The starting design was a 121-residue nanobody (VHH) that lay across strands and neighbouring loops of its target, a BIG2 domain-containing protein from Streptomyces. All structures and binding outcomes described here are computed predictions, and none comes from an experiment.

Target sequence: MHDLCVRSGTTVNVVLEPRVKSPWPQPRSSNPMLALVTSSATDSRGVTRVTVRAARTGTVTVTWGSQSAPLFTLRLSVAAYPVQ

Starting nanobody: EVQLVESGGGLVQPGGSLRLSCAASGFTFSKSMMSWVRQAPGKGLEWVATISSSGSFIDYVDSVKGRFTISRDNAKKSLYLQMNSLRAEDTAVYYCAKVSQDEYGNPFDYRGQGTLVTVSS

In silico complex, binder last:
Amino acid sequence: MHDLCVRSGTTVNVVLEPRVKSPWPQPRSSNPMLALVTSSATDSRGVTRVTVRAARTGTVTVTWGSQSAPLFTLRLSVAAYPVQ
Amino acid sequence: EVQLVESGGGLVQPGGSLRLSCAASGFTFSKSMMSWVRQAPGKGLEWVATISSSGSFIDYVDSVKGRFTISRDNAKKSLYLQMNSLRAEDTAVYYCAKVSQDEYGNPFDYRGQGTLVTVSS
């Protein structure tokens, strides 16, 4: 699991190195209202680039693989823009 | 089965406006998060806007903020996109999409046939 803090209203770019045996599966957000996967594409070298729109404050996970046996989990803590 | 039918596309000059409509059936529209996505010629799908099932939460890609307005009418099972101040870069086929919560990845697999918007002088 990997933890990341991001500001609401931003796009998070995730870059995944090629897997040895199989391509990365499509990612799934645990709550698309908080964080929506907006694209997922694999280039000719096998590098997978995923964009996630961090829309609302809260904690959400983006998971590659099944929920019972995930290959990778990204935990996003989405925070509001600081008042200044 | 999920059915989504887009309409309202056309040819418009830069700075012009169009209103897209989407008729939905085959699922509980009022409980579904909906999006507009678009595909420019020779490009992949690009997310444009998302609206929550109640309409209480709305988000846009930065390039359309202030120009596009997503809305919905749950009683009519309809999704809308008001597009103002159109630019050549907005030229694309626009799709109405149901946001899926299933594990099978592609977030916009449930979409209609699309409606073409061409912005050209």

Residues are numbered sequentially along each chain, not by an antibody scheme. In CDR1, the binder's Met33 rested on the target's Pro32 and Met33. In CDR2, Thr50 met target Leu36, Ser52 met target Met33, and Phe57 lay against target Ala55 and Arg56. The target's Arg53 formed salt bridges with binder Asp59 and Asp62 and a hydrogen bond with the backbone of binder Tyr60, with the like charge of binder Lys65 nearby. Framework Trp47 covered target Leu36, Thr38 and Arg53.

Along CDR3, Val99 touched target Leu36, while Gln101 touched target Pro32 and hydrogen-bonded through its backbone to target Arg28. The binder's Glu103, Asn106, Pro107 and Phe108 sat against the target's Arg28, Gln26, Val37 and Thr38, respectively. Each mutant was made from the best design so far and compared with it.

The first mutant, Glu103→Ser in CDR3, left predicted binding about the same. Glutamate had leaned on target Arg28, which the shorter serine hardly reached. In this setting the contact seemed to add little, and the starting design was retained.

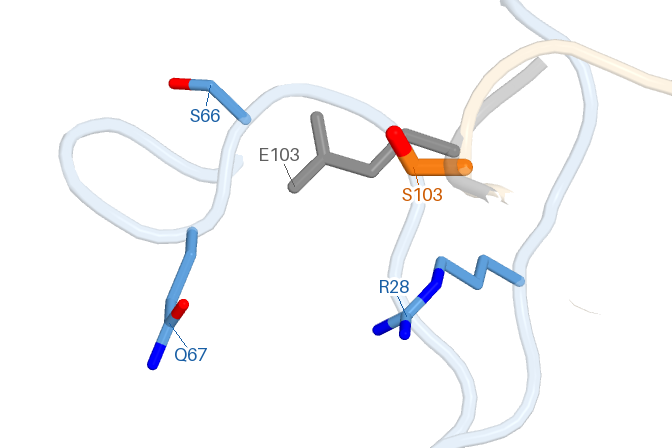
Glu103→Ser, with the old side chain in gray, the new one in orange, and target Arg28, Ser66 and Gln67 in blue. Each close-up shows one of several predicted models, with close polar atoms joined by dashes; only those that persist from model to model count as bonds in the text.

Ser52→Gly, in CDR2, made no appreciable difference to predicted binding. Removing the side chain ended its steady contact with target Met33, but binder Phe57 picked up a contact with that same methionine. One may have offset the other. The serine stayed.

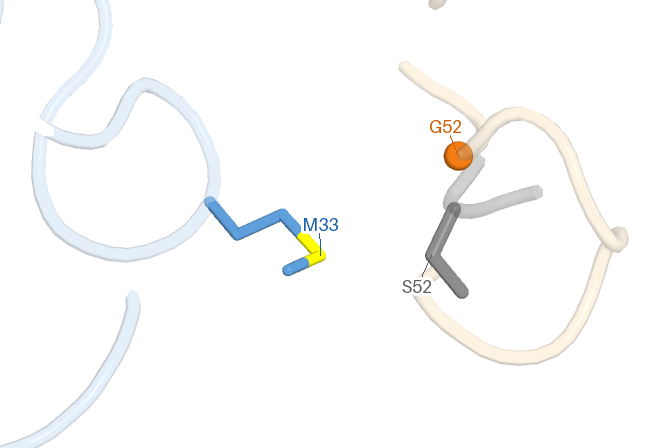
Ser52→Gly, shown with target Met33.

With Asn106→Tyr in CDR3, the complex was predicted to be about as stable as before. Asparagine had rested against target Gln26, whereas tyrosine reached target Ser39 and Ser40 and hydrogen-bonded to the backbone of target Thr38. New contacts need not bring a net gain, since polar groups must give up water to make them. The mutation was not kept.

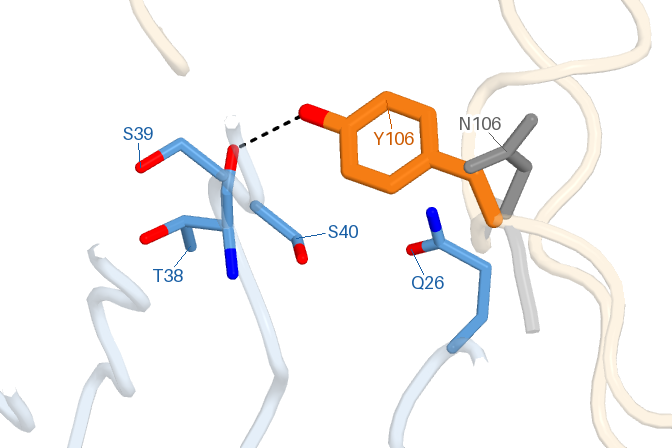
Asn106→Tyr, shown with target Gln26, Thr38, Ser39 and Ser40.

Gly105→Leu, also in CDR3, was predicted to improve binding greatly. Leucine only grazed target Gln26, as glycine had, and the contact gained was elsewhere, between binder Phe57 and target Met33. That contact had also appeared with Ser52→Gly, so it hardly explains such a gain. Glycine allows a backbone unusual freedom, and replacing it may have steadied the loop. This mutant became the best design so far.

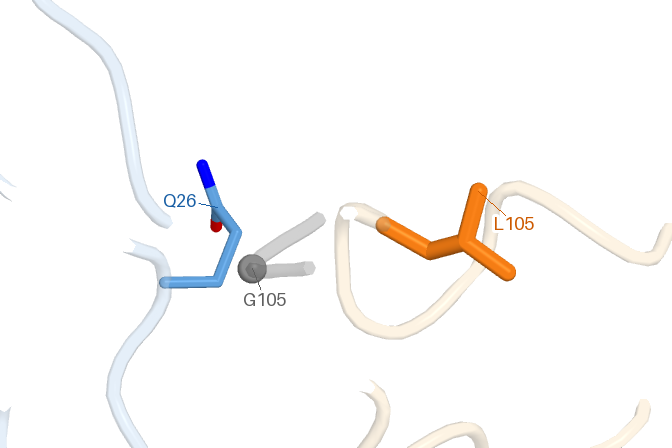
Gly105→Leu with target Gln26, the old binder overlaid on the new pose.

The CDR1 mutant Met33→Val was a poorer predicted binder. The binder's methionine had spanned target Pro32 and Met33, and valine held only the latter. Added contacts of binder Trp47 with target Leu36 and binder Glu103 with target Arg28 did not compensate. A long, flexible side chain probably covers this nonpolar patch better than a short, branched one.

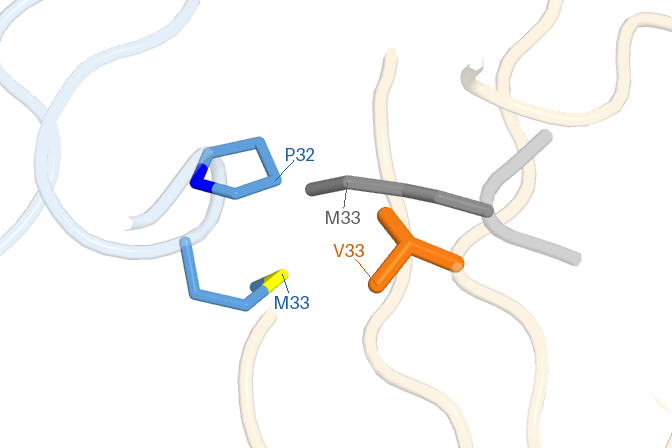
Binder Met33→Val, shown with the target's Pro32 and Met33.

Phe57→Tyr in CDR2 was predicted to weaken binding. Phenylalanine had lain against target Met33, Ala55 and Arg56, but tyrosine kept only the arginine. The two rings differ by a hydroxyl, which may have been hard to accommodate beside the nonpolar methionine and alanine. Phenylalanine was retained.

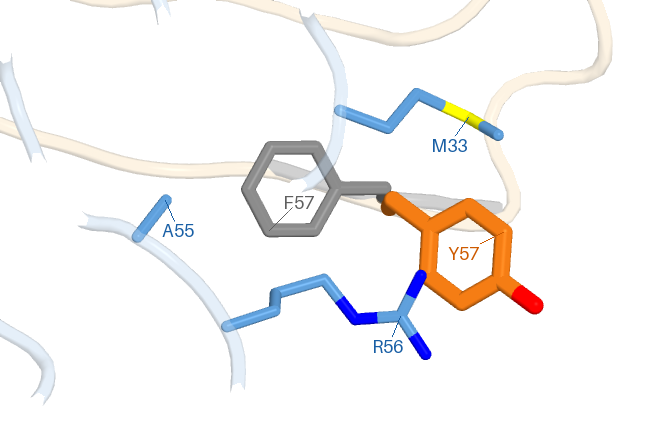
Phe57→Tyr, shown with target Met33, Ala55 and Arg56.

Asn106→Ala was predicted to stabilize the complex. In the Leu105 design, the asparagine had hydrogen-bonded to target Gln26, which alanine only brushed. Meanwhile, the neighbouring binder Pro107 gained contacts with target Thr38 and Ser40. The smaller side chain plausibly let the proline settle along the target strand, outweighing the lost bond. Ala106 joined Leu105 in the best design so far.

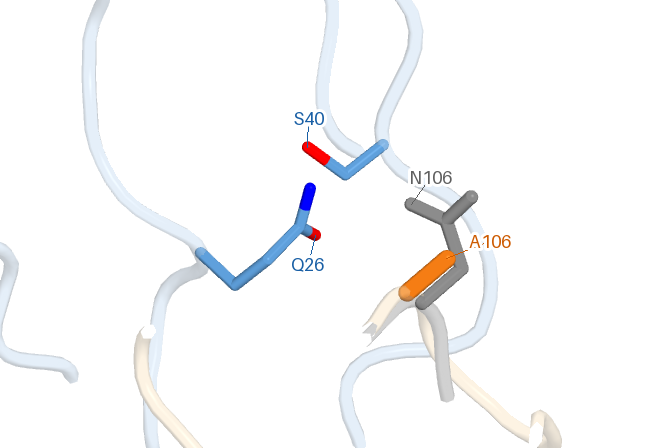
Asn106→Ala, shown with target Gln26 and Ser40.

On this new background, Glu103→Ser was predicted to impair binding. The glutamate now formed a salt bridge with target Arg28, and serine lost it while preserving a backbone-to-backbone hydrogen bond with target Gln26. Binder Gln101 also lost its packing against target Ser29, although binder Val99 gained target Pro32. The salt bridge may explain why a mutation that had been neutral in the starting design now carried a cost. Glutamate stayed.

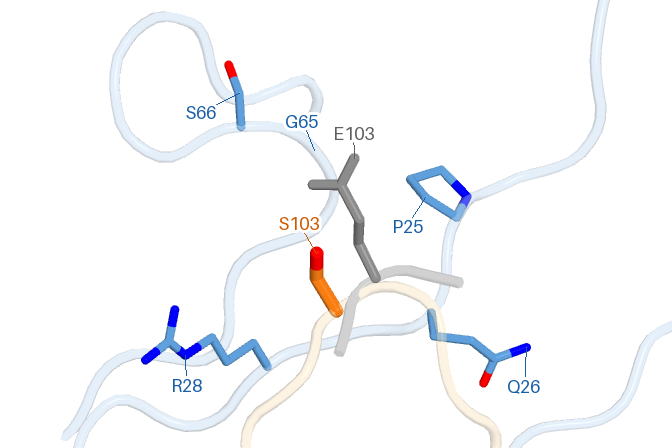
Glu103→Ser, shown with target Pro25, Gln26, Arg28, Gly65 and Ser66.

Asp59→Asn in CDR2 was predicted to destabilize the complex severely. Aspartate had lain against target Arg53 and formed a salt bridge with it. The mutant docked differently, with the asparagine beside target Gln26. Because the two side chains are almost the same size, the result suggests that the negative charge helped hold the nanobody in its orientation.

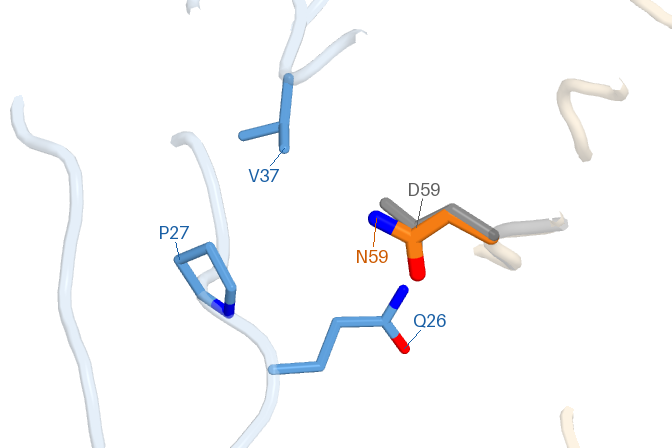
Asp59→Asn with target Gln26, Pro27 and Val37, the old binder overlaid on the new pose.

In CDR3, Phe108→Tyr gave a poorer predicted binder. Either ring rested on target Thr38, but with tyrosine present, binder Pro107 lost its own contact with that threonine. The added hydroxyl may have disturbed the fit of this part of the loop against the strand, and the mutation was set aside.

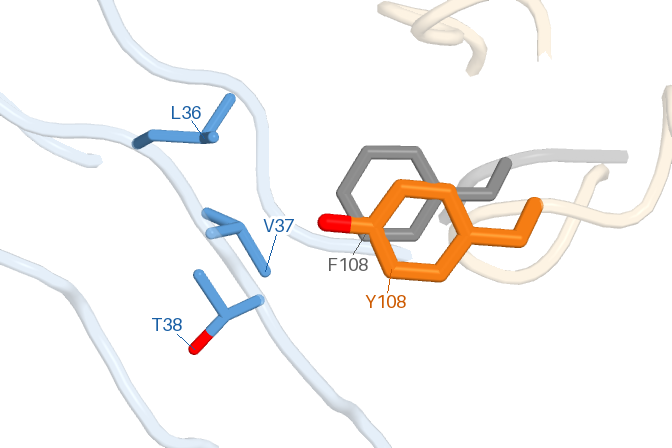
Phe108→Tyr, shown with target Leu36, Val37 and Thr38.

The CDR3 mutation Asp102→His was predicted to weaken binding sharply. Aspartate had made only glancing contact with target Gln26 and Arg28, yet the histidine mutant could not be placed reliably on the target. Direct contacts do not explain the loss. The aspartate may have supported the loop's shape or supplied a favourable charge near the arginine.

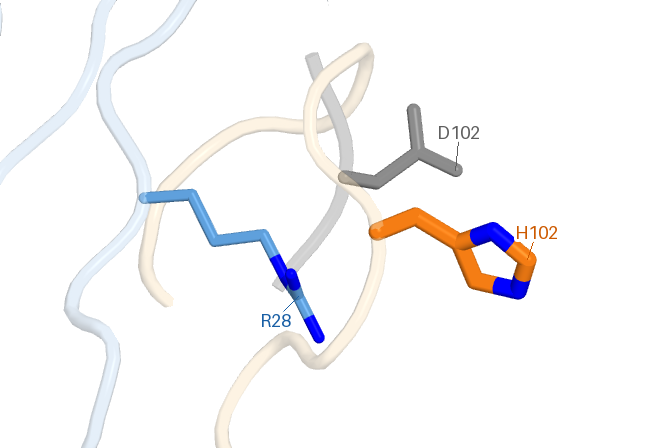
Asp102→His, shown with target Arg28.

Asp109→Ala, near the end of CDR3, was predicted to strengthen binding. Neither residue made lasting contact with the target, though binder Glu103 gained a contact with target Gly65. The effect was presumably indirect, perhaps because removing a charge at the base of the loop altered how its tip was presented. Ala109 was carried forward with Leu105 and Ala106.

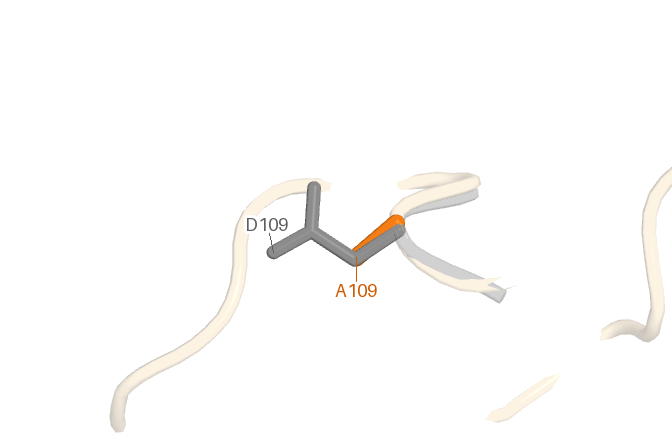
Asp109→Ala, with no target residue near enough to be drawn.

Ser35→Asp in CDR1 produced a far poorer predicted binder. Serine had sat just within reach of target Leu36, and with aspartate no dependable binding arrangement emerged. A likely reason is that a charged group is costly to shield from water beside a leucine, which offers it no polar partner.

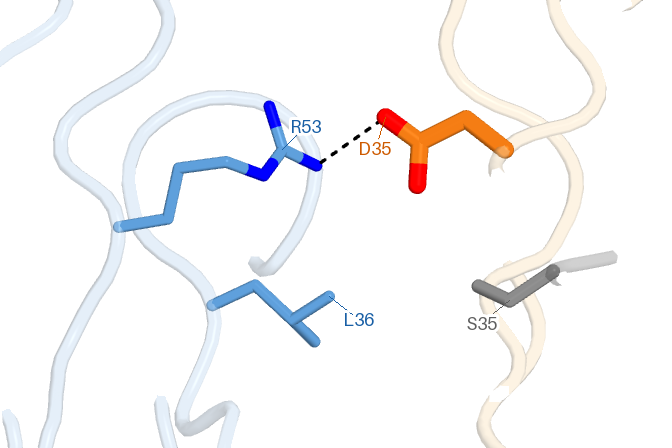
Ser35→Asp, shown with target Leu36 and Arg53.

Gln101→Glu in CDR3 was predicted to impair binding substantially. Glutamine had nestled against target Arg28 and Ser29 and hydrogen-bonded to the serine's backbone, whereas glutamate merely skimmed target Arg53. Binder Glu103 lost its links to target Gln26 and Gly65, and binder Pro107 lost target Thr38, although binder Val99 gained target Leu36. Glutamine's amide can donate a hydrogen bond and glutamate's carboxylate cannot, which may be why their similar shape was not enough.

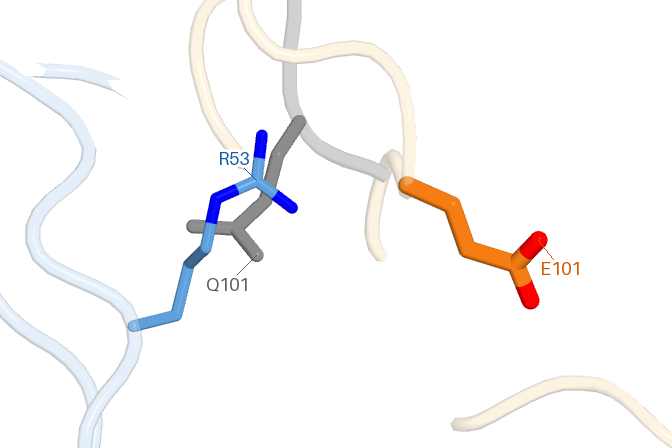
Gln101→Glu with target Arg53, the old binder overlaid on the new pose.

Asp102→Ile was predicted to destabilize the complex greatly. The nanobody shifted, and in place of aspartate's light touch on target Gln26 and Arg28, the isoleucine's backbone hydrogen-bonded to target Arg53. Binder Phe57 lost target Ala55, and binder Glu103 lost target Gly65. Two quite different replacements had now fared badly, suggesting that aspartate's charge or compact polar shape mattered here.

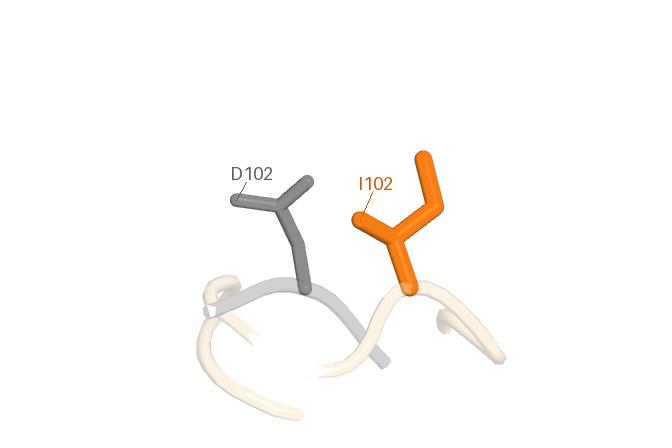
Asp102→Ile, the old binder overlaid on the new pose, with no target residue near enough to be drawn.

The Ala106→His mutant was a much poorer predicted binder. Histidine came near target Gln26, Ser39 and Ser40 without settling against any of them. Across CDR3, packing was lost between Gln101 and target Ser29, Glu103 and target Gly65, and Pro107 and target Thr38. The bulkier ring seems to have unseated its neighbours while offering little in return.

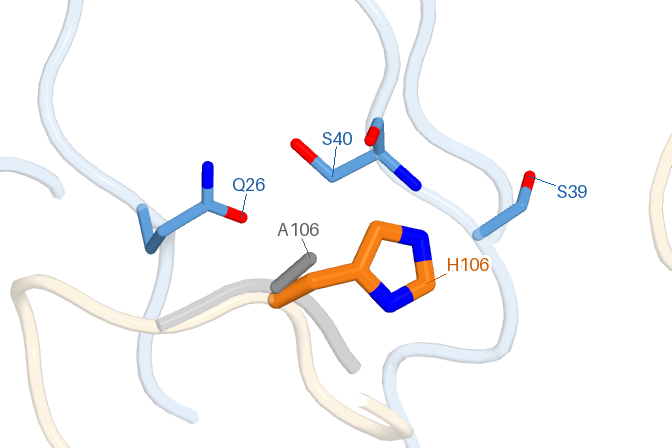
Ala106→His, shown with target Gln26, Ser39 and Ser40.

Ala106→Asn, which restored the starting residue, was predicted to weaken binding markedly. Asparagine scarcely reached target Gln26 and did not recover its earlier hydrogen bond. Binder Gln101 lost its packing against target Arg28 and Ser29, and binder Glu103 lost target Gly65. Alanine had thus outperformed asparagine in both directions, supporting the idea that a small side chain here helps the loop fit.

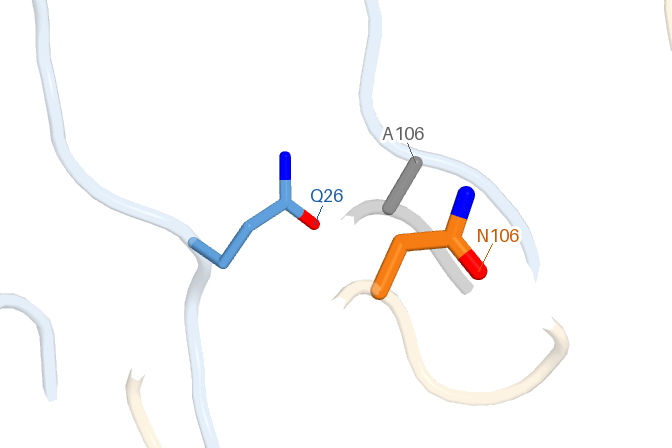
Ala106→Asn, shown with target Gln26.

Gln101→Tyr was predicted to impair binding severely. Tyrosine rested on target Pro32, giving up glutamine's contacts with target Arg28 and Ser29, including the hydrogen bond. Binder Glu103 exchanged target Gln26 and Gly65 for Arg28, and binder Pro107 lost target Thr38. Gains by binder Trp47 on target Leu36 and binder Val99 on target Pro32 did not make up the difference. As with glutamate, losing the amide's bond to the target backbone may have unsettled the loop.

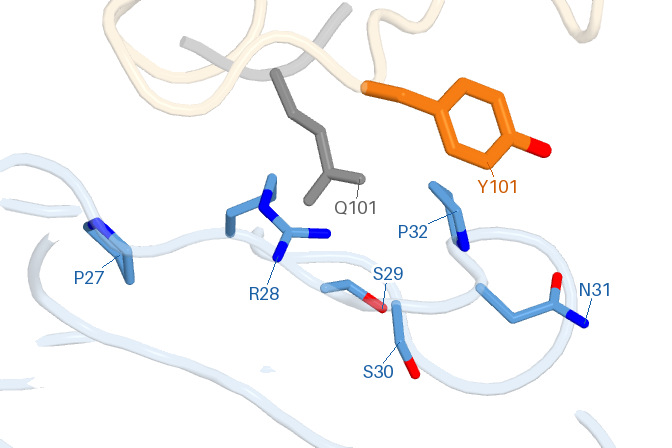
Gln101→Tyr, shown with the target stretch from Pro27 to Pro32.

Phe108→Tyr, repeated with Ala109 in place, gave a far poorer predicted binder. Phenylalanine now touched both Leu36 and Thr38 on the target, while tyrosine kept only the threonine. Both tests suggest that the hydroxyl fits poorly against this strand, and the larger penalty here may reflect having a leucine contact to lose.

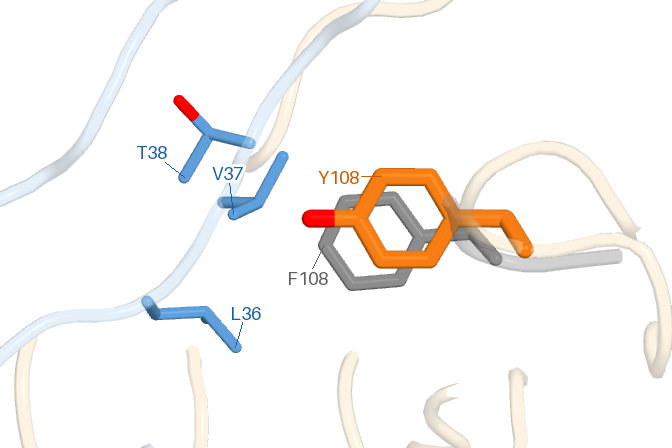
Phe108→Tyr, shown with target Leu36, Val37 and Thr38.

The best design overall carried Gly105→Leu, Asn106→Ala and Asp109→Ala, all in CDR3. It was a far better predicted binder than the start, and its interface was modelled with confidence.

Final nanobody: EVQLVESGGGLVQPGGSLRLSCAASGFTFSKSMMSWVRQAPGKGLEWVATISSSGSFIDYVDSVKGRFTISRDNAKKSLYLQMNSLRAEDTAVYYCAKVSQDEYLAPFAYRGQGTLVTVSS

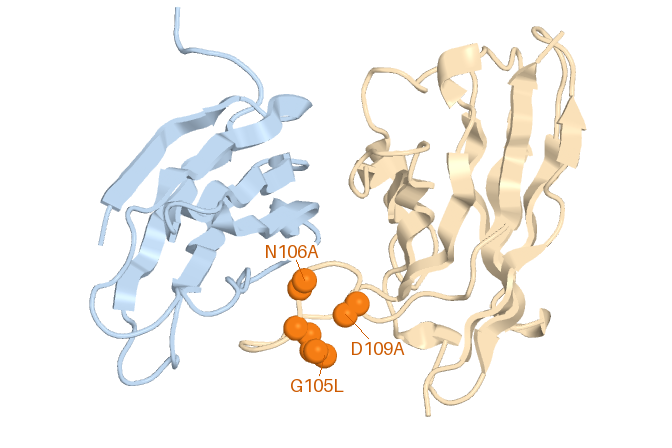
The whole final complex, with the target in pale blue, the binder in pale orange, and the side chains that differ from the start as orange spheres.

Against this target, the predictions favour a binder that meets target Arg53 with negative charge. Binder Asp59 and Asp62 supplied it, supported by Trp47 and the backbone of Tyr60, although only Asp59 was tested. They also favour nonpolar cover on the surrounding surface: a long Met33 over target Pro32 and Met33, Phe57 against target Met33, Ala55 and Arg56, and Pro107 and Phe108 along the target strand from Leu36 to Ser40. The target loop from Pro25 to Ser29 was best met with hydrogen bonds to its backbone, made by binder Gln101 and the backbone of binder Glu103. Glutamate was preferred to serine at that position once Leu105 and Ala106 were present, though its salt bridge to target Arg28 was not part of the final interface.

Binder positions with little or no target contact mattered too, probably by shaping CDR3. The predictions favour aspartate at 102, leucine over glycine at 105, and alanine at 106 and 109. They argue against neutralizing Asp59, putting aspartate at 35, shortening the binder's Met33 to valine, adding a hydroxyl to Phe57 or Phe108, trading the amide of Gln101 for an acid or a ring, and placing a larger polar side chain at 106.